Side-chain substitutions in a minibinder against an archaeal lipoate-protein ligase

The target was a lipoate-protein ligase from Archaea, possibly a single domain of it.

Target sequence: MGPRIRRAERKVPGGKLVQMTVDHDGAIRLTGDFFLHPEDELADLESFLSSLPRAGRDETVTLVREYVQSSGVTMIGLRPEDLADLLAEVRP

Starting minibinder sequence: QRERYRELSLQLLQLILPLYAAEEEEDEEERERRIEELGEEGYLSLKRRAIAALRFLREQKEEVRRRGGKISEEEEYQRLKRAIEIIRNQ

Here is the predicted structure of the unmutated complex.
Amino acid sequence: MGPRIRRAERKVPGGKLVQMTVDHDGAIRLTGDFFLHPEDELADLESFLSSLPRAGRDETVTLVREYVQSSGVTMIGLRPEDLADLLAEVRP
Amino acid sequence: QRERYRELSLQLLQLILPLYAAEEEEDEEERERRIEELGEEGYLSLKRRAIAALRFLREQKEEVRRRGGKISEEEEYQRLKRAIEIIRNQ
Repeated sequence: MGPRIRRAERKVPGGKLVQMTVDHDGAIRLTGDFFLHPEDELADLESFLSSLPRAGRDETVTLVREYVQSSGVTMIGLRPEDLADLLAEVRP
Repeated sequence: QRERYRELSLQLLQLILPLYAAEEEEDEEERERRIEELGEEGYLSLKRRAIAALRFLREQKEEVRRRGGKISEEEEYQRLKRAIEIIRNQ
């Protein structure tokens, strides 16, 4: 019986932290020292991440970058590479 | 109304950009120069206020989630306005 919630953290520049969690239903949550513009797009980003299939790092980075480009959201303090690394950790 | 929200969101972005530009600079000498331009006290104060604003934004979303409600457009606007006030130390 695995843990009910998995967590991963990543240090980003300046001693800042970003945390990702995944629950037993696969729902992804993001929190930490990053900003979004527009700020209310966070829930949609979390839904997108929850829907991603398990894939290699490069493919995941590409999918995240394409989402960011098509949605027009701006991430400050967080990169597609960071999200791919967090995803690999919470869904090994 | 969406335009009004996006204008506030841009204000927030502009307030935190000097902090994030400095901290994300990979070259150590350039990073030190960017921090020096803000001033050591200015940099630390901005960082503290940015973190406080982020905590406020995230705690507000968690509170609404616990109650099972949705955040209205006006509530989202007021959350951003408050976050900006925190960063501006108002």

All structures and binding outcomes described here were computed predictions, with no experimental measurements behind them.

Relative to the starting design, which served as the parent sequence, Glu23Ile was predicted to bind far worse. Glu23, in the binder's first helix, had formed a salt bridge with target Lys16 and rested against target Gly14. With isoleucine there, the binder could not be placed reliably on the target. Isoleucine has no charge to offer a lysine, so the missing ion pair was a likely cause.

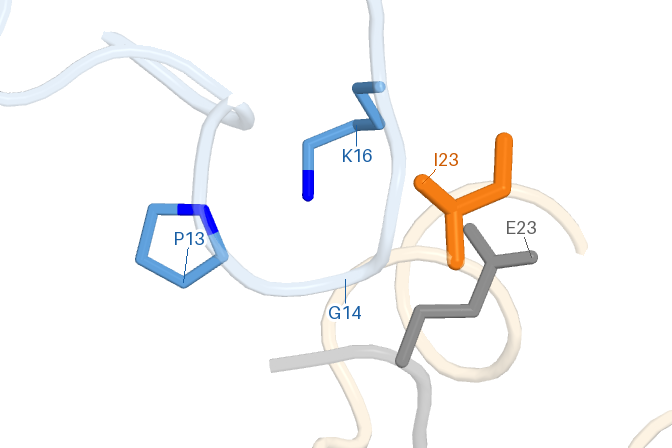
Binder substitution Glu23Ile, with the old side chain in gray, the new one in orange, and target Pro13, Gly14 and Lys16 in blue. Throughout, dashed lines are the polar contacts of just the one model drawn; the description keeps to bonds found in a majority of the models.

With Arg58Trp, predicted binding came out much weaker than for the parent sequence. From the third helix, the arginine had hydrogen-bonded to the target backbone at Gly32 and Phe34, touched target Phe34 and Leu42, and paired with target Glu39. Tryptophan instead met target Thr31 and hydrogen-bonded to it. Its rigid, neutral ring apparently could not replace arginine's network, even though binder Arg6 gained salt bridges to target Asp40 and Glu41.

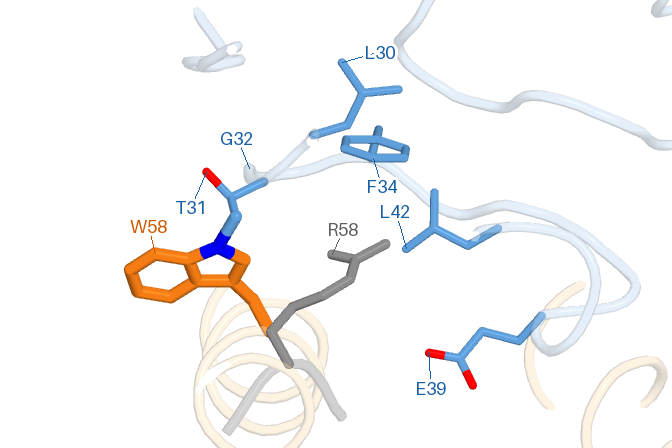
Arg58Trp, shown with target Thr31, Gly32, Phe34, Glu39 and Leu42.

In the Tyr5Ile variant, interaction with the target was predicted to be strongly disfavoured. This first-helix tyrosine had lain against target Pro38 and Asp40 and hydrogen-bonded to the latter's backbone. The variant gave no trustworthy complex, perhaps because a purely nonpolar side chain suited this acidic neighbourhood poorly.

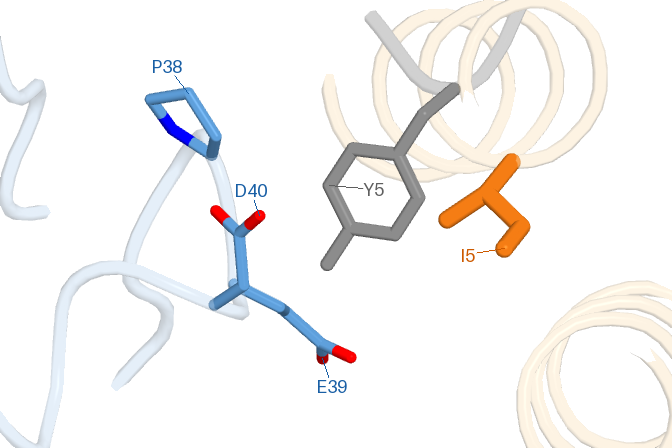
Tyr5Ile, beside target Pro38, Glu39 and Asp40.

Compared with the parent sequence, Glu76Tyr was predicted to bind much worse. Binder Glu76, in the fourth helix, had touched target Asp40, bringing like charges close together. Removing that repulsion might have seemed helpful, yet the variant had no well-defined binding position. The bulky ring may have been hard to accommodate, but the contacts did not establish why.

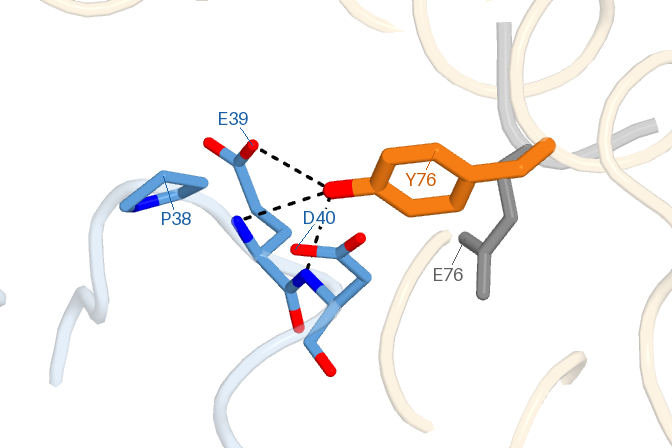
Glu76Tyr, with target Pro38, Glu39 and Asp40.

With Glu24Ile, computed binding was far weaker than for the parent sequence. The first-helix glutamate had contacted target Pro13 and hydrogen-bonded to the backbone of target Gly77, both in loops. No dependable arrangement emerged for the variant, suggesting that a branched hydrocarbon was a poor replacement for a carboxylate beside polar loop backbone.

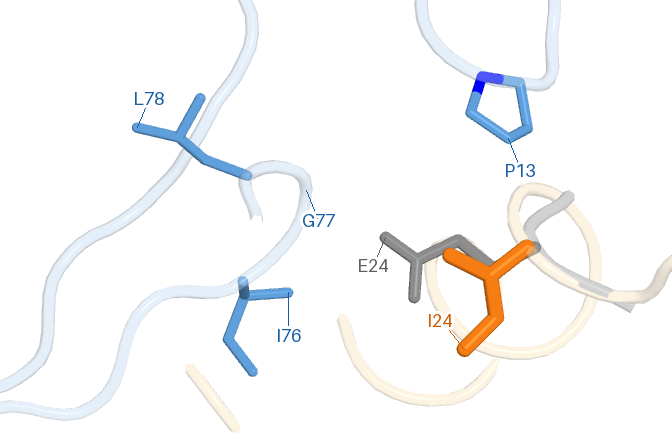
Glu24Ile, overlaid on the parent's pose near target Pro13, Ile76, Gly77 and Leu78.

Under Arg2Asp, the modelled interaction was disfavoured. Near the start of the first helix, the arginine had leaned on target Pro38 and formed salt bridges with target Asp40 and Glu41. Aspartate made no persistent contact, and binder Tyr5, Ser9 and Glu23 also lost some packing. The charge reversal presumably turned attraction to this acidic patch into repulsion.

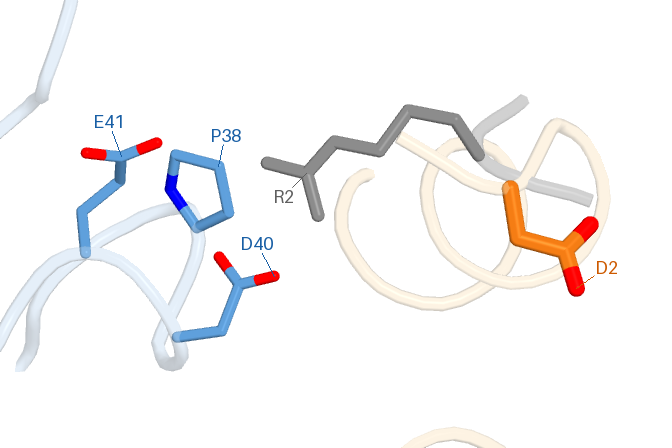
Arg2Asp, alongside target Pro38, Asp40 and Glu41.

Relative to the parent sequence, Tyr5Met was predicted to bind far worse. Where tyrosine had engaged target Pro38 and Asp40, methionine left the binder's placement uncertain. Methionine is flexible and unbranched, so the similar result with isoleucine was unlikely to reflect branching alone. Their shared nonpolar character was the more plausible problem.

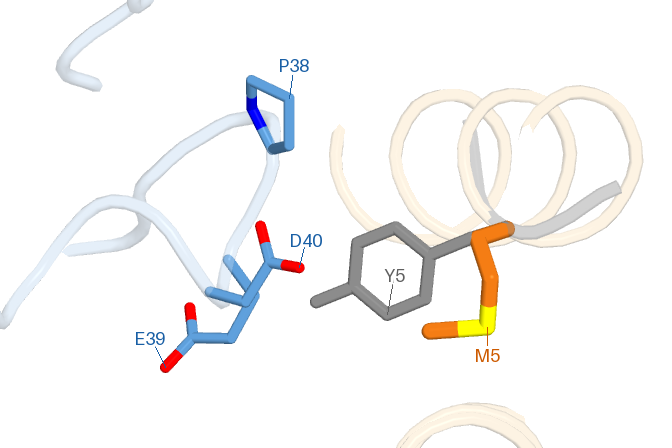
Tyr5Met, superimposed on the parent's pose with target Pro38, Glu39 and Asp40.

With Leu57Val, predicted binding came out weaker than for the parent sequence. Both side chains touched target Glu39 from the third helix. Elsewhere, binder Ser9 gained a hydrogen bond to that glutamate's backbone, while binder Leu54 lost contact with target Phe34. Valine is shorter and less suited to helices than leucine, and may have unsettled the local packing.

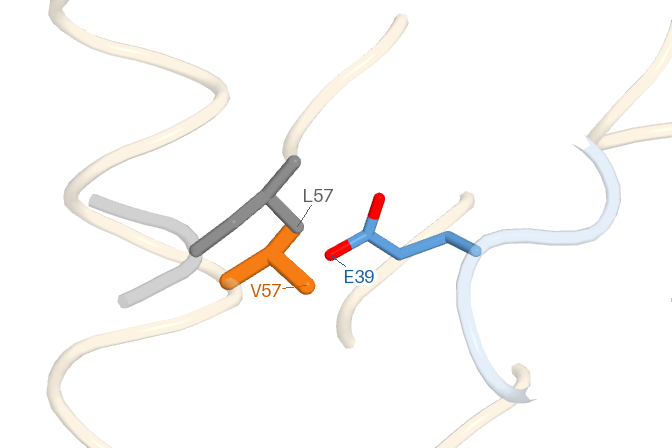
Leu57Val, next to target Glu39.

In the Leu54Ile variant, interaction with the target was predicted to be favoured. The third-helix leucine had covered target Asp33, Phe34 and Phe35, whereas isoleucine touched Asp33 and Phe34 in this model. Binder Tyr5 also lost contact with target Pro38. Added contacts therefore did not explain the gain, although moving the side chain's branch point may have improved its fit while preserving hydrophobicity. This variant became the parent sequence.

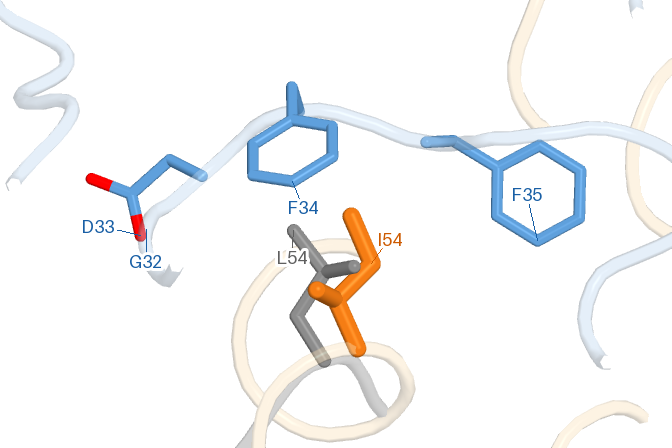
Leu54Ile, with target Gly32, Asp33, Phe34 and Phe35.

Against the new parent sequence, Tyr20Val was computed to bind much worse. From the first helix, the tyrosine had spanned target Lys16, Asp33, Ile76 and Gly77 and hydrogen-bonded to the Asp33 backbone. The variant yielded no reliable complex. Valine has neither the broad ring nor the hydroxyl, and presumably could not bridge these separate stretches of the target chain.

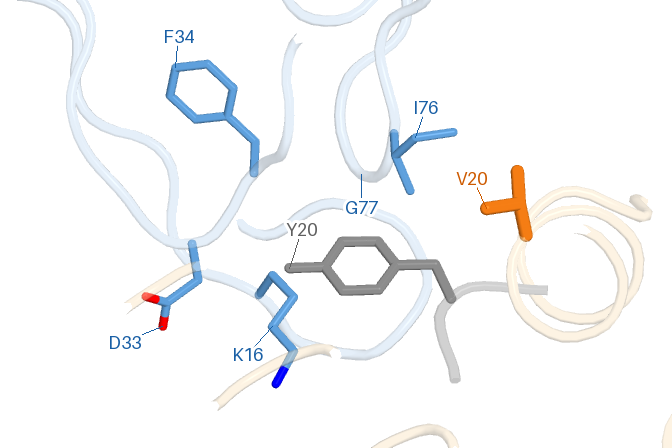
Tyr20Val, among target Lys16, Asp33, Ile76 and Gly77.

With Arg79His, computed binding was weaker than for the parent sequence. The fourth-helix arginine had only grazed target Glu39, and histidine made no lasting contact. Packing shifted elsewhere, and binder Arg2 lost its salt bridges to target Asp40 and Glu41. Since histidine is shorter and mostly neutral, the result suggested that even a loosely placed positive charge helped near this acidic surface.

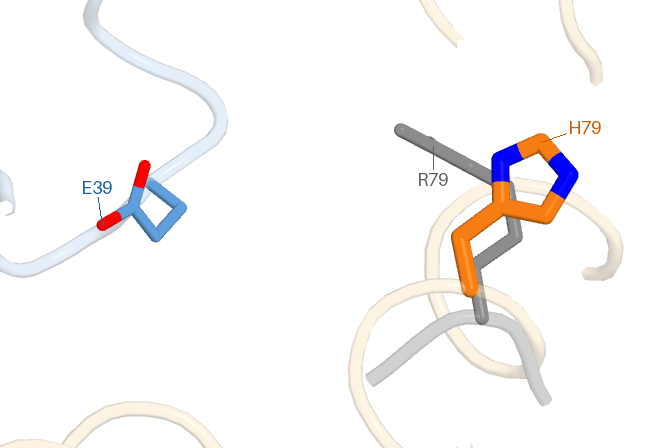
Arg79His, shown with target Glu39.

Under Tyr5Asn, the predicted interaction was essentially unaffected, and the substitution was not kept. Tyrosine had touched target Asp40 and hydrogen-bonded to its backbone, while asparagine held no stable contact. Among other shifts, binder Arg6 gained salt bridges to target Asp40 and Glu41, which may have compensated. The ring was thus dispensable in this parent. The contrast with isoleucine and methionine suggested a preference for a polar group, although those were tried before Leu54Ile.

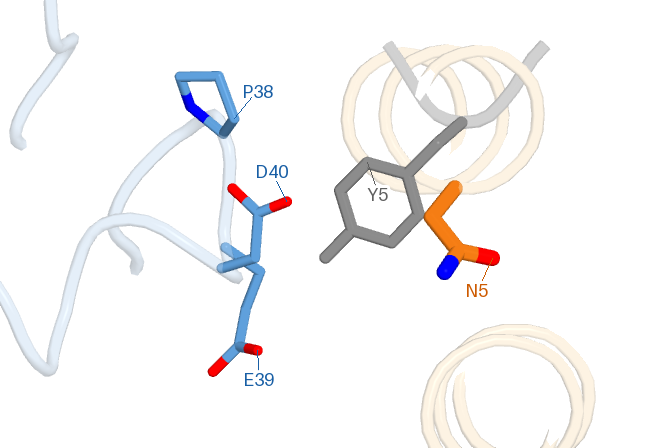
Tyr5Asn, near target Pro38, Glu39 and Asp40.

Relative to the parent sequence, Tyr20Glu was predicted to bind far worse. The binder's position became uncertain without the ring that had lain across target Lys16, Asp33, Ile76 and Gly77. Glutamate could in principle have paired with the lysine, but would also have approached the aspartate. Together with the valine result, this pointed to a need for tyrosine's combination of flat surface and hydrogen-bond donor.

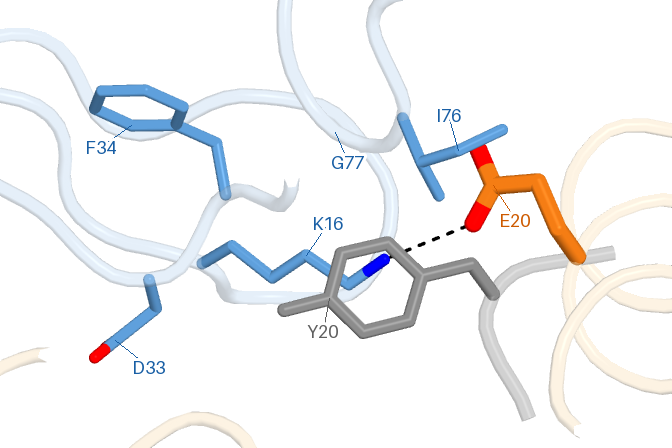
Tyr20Glu, with target Lys16, Asp33, Ile76 and Gly77.

With Leu13Gln, modelled binding came out much weaker than for the parent sequence. Midway along the first helix, leucine had nestled among target Phe35, His37, Thr74 and Ile76. Of these, glutamine retained only His37 and Ile76. Placing a polar amide against this largely hydrophobic strand surface likely cost both packing and favourable contact with water.

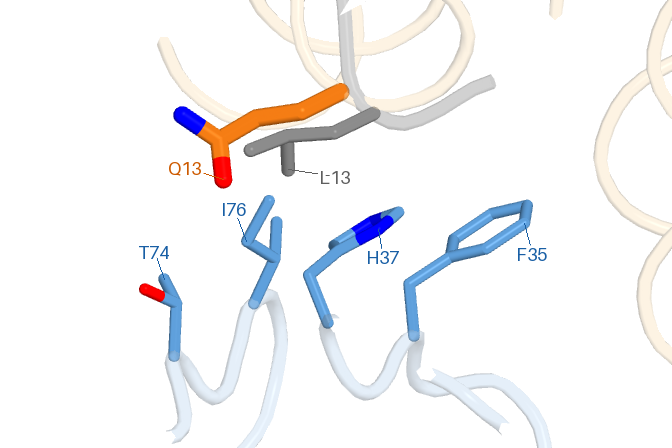
Leu13Gln, facing target Phe35, His37, Thr74 and Ile76.

In the Ser9Ile variant, interaction was predicted to be heavily disfavoured. This first-helix serine had hydrogen-bonded with target His37 and the backbone of target Glu39, while touching target Pro38. No convincing binding arrangement was found with isoleucine. The site seemed to require a small polar residue, though the effects of added bulk and a lost hydroxyl could not be separated.

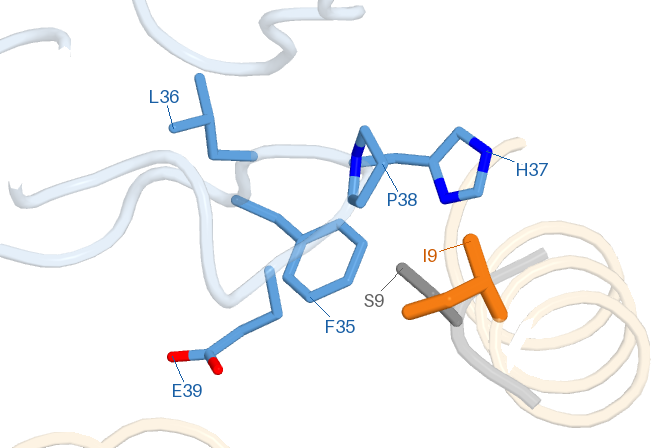
Ser9Ile, overlaid on the parent's pose beside target His37, Pro38 and Glu39.

Compared with the parent sequence, Glu24Asp was predicted to bind better. Glutamate had rested against target Pro13 and hydrogen-bonded to the backbone of target Gly77, whereas the shorter aspartate only brushed them, so the contacts did not account for the improvement. Read alongside Glu24Ile, the result suggested that charge or polarity mattered more here than that hydrogen bond. Glu24Asp joined Leu54Ile in the parent sequence.

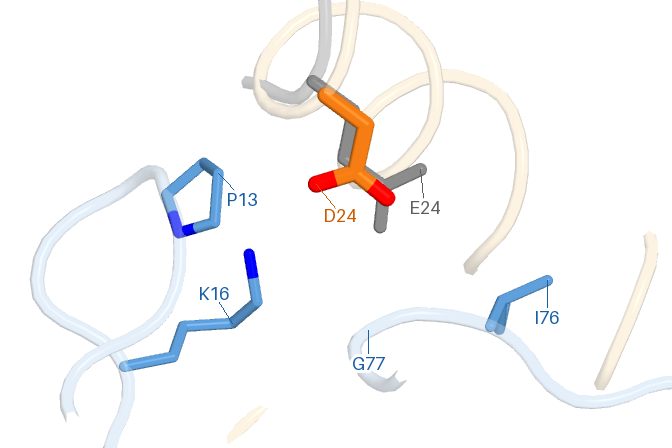
Glu24Asp, with target Pro13, Lys16, Ile76 and Gly77.

With Arg58Ala, predicted binding was far weaker than for this updated parent sequence. Arginine had hydrogen-bonded to the backbone of target Phe34 and pressed against that residue and target Leu42. Alanine scarcely reached target Gly32, and binder Leu13, Ile16 and Ile51 lost some packing. Since both a small residue and a bulky aromatic had fared badly, arginine's flexible reach and charged, hydrogen-bonding tip appeared important.

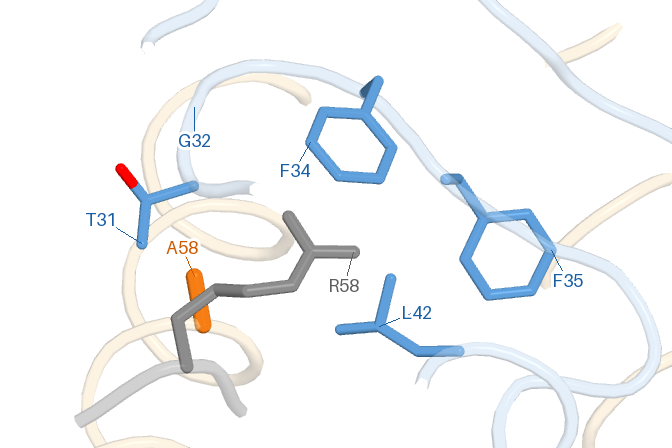
Arg58Ala, alongside target Gly32, Phe34 and Leu42.

Under Glu62Asp, the computed interaction was strongly disfavoured. Neither side chain at this third-helix position made sustained contact with the target. Binder Ile54 gained contact with target Phe34, but binder Leu10 lost its backbone hydrogen bond to target His37, and binder Leu80 parted from target Glu39. Aspartate's lower helix propensity may have acted indirectly, but the size of the effect remained unexplained.

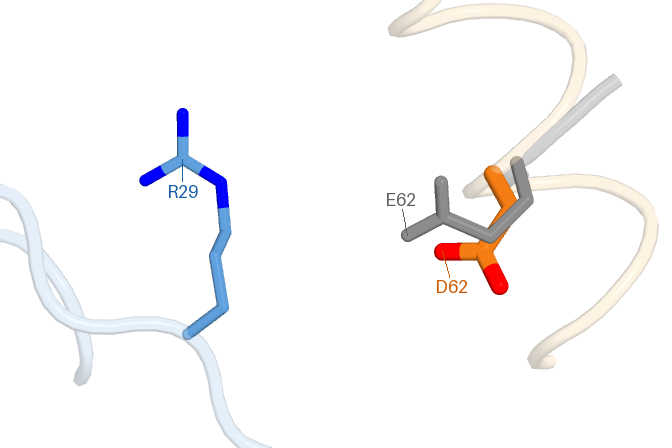
Glu62Asp, shown with target Arg29.

The best design overall was Leu54Ile+Glu24Asp, which was predicted to bind far better than the starting design and had a confidently modelled interface.

Final sequence: QRERYRELSLQLLQLILPLYAAEDEEDEEERERRIEELGEEGYLSLKRRAIAAIRFLREQKEEVRRRGGKISEEEEYQRLKRAIEIIRNQ

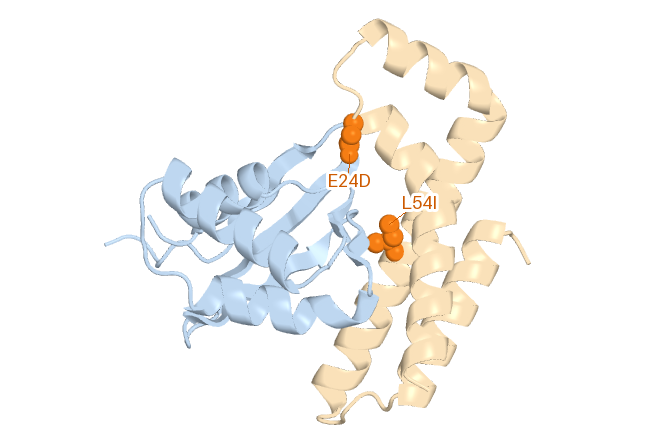
The whole final complex, with the target in pale blue, the binder in pale orange and the Leu54Ile+Glu24Asp side chains as orange spheres.

The predictions favoured an interface carried mainly by the binder's first and third helices. At its centre, binder Leu12, Leu13 and Ile16 covered the hydrophobic surface around target Phe35 and Ile76, although only Leu13 was tested. On either side, the models preferred a small hydroxyl-bearing residue at binder position 9, next to target His37, and tyrosine at binder position 20, reaching the backbone of target Asp33. Along the binder's third helix, they favoured isoleucine at 54, leucine at 57 and arginine at 58, the last engaging the backbone of target Phe34.

Around this centre, the predictions favoured complementary charges, with binder Arg2 and Arg79 facing the target's acidic Glu39, Asp40 and Glu41, and binder Glu23 facing target Lys16. Aspartate was the best residue tried at binder position 24, while position 5 accepted tyrosine or asparagine. The binder changes to avoid were nonpolar replacements at 5, 9, 23 and 24, a polar amide at 13, loss of the ring at 20, tyrosine at 76, and removal of the arginines at 2, 58 and 79. Even conservative changes needed checking, since shortening glutamate to aspartate improved predicted binding at position 24 but greatly weakened it at position 62.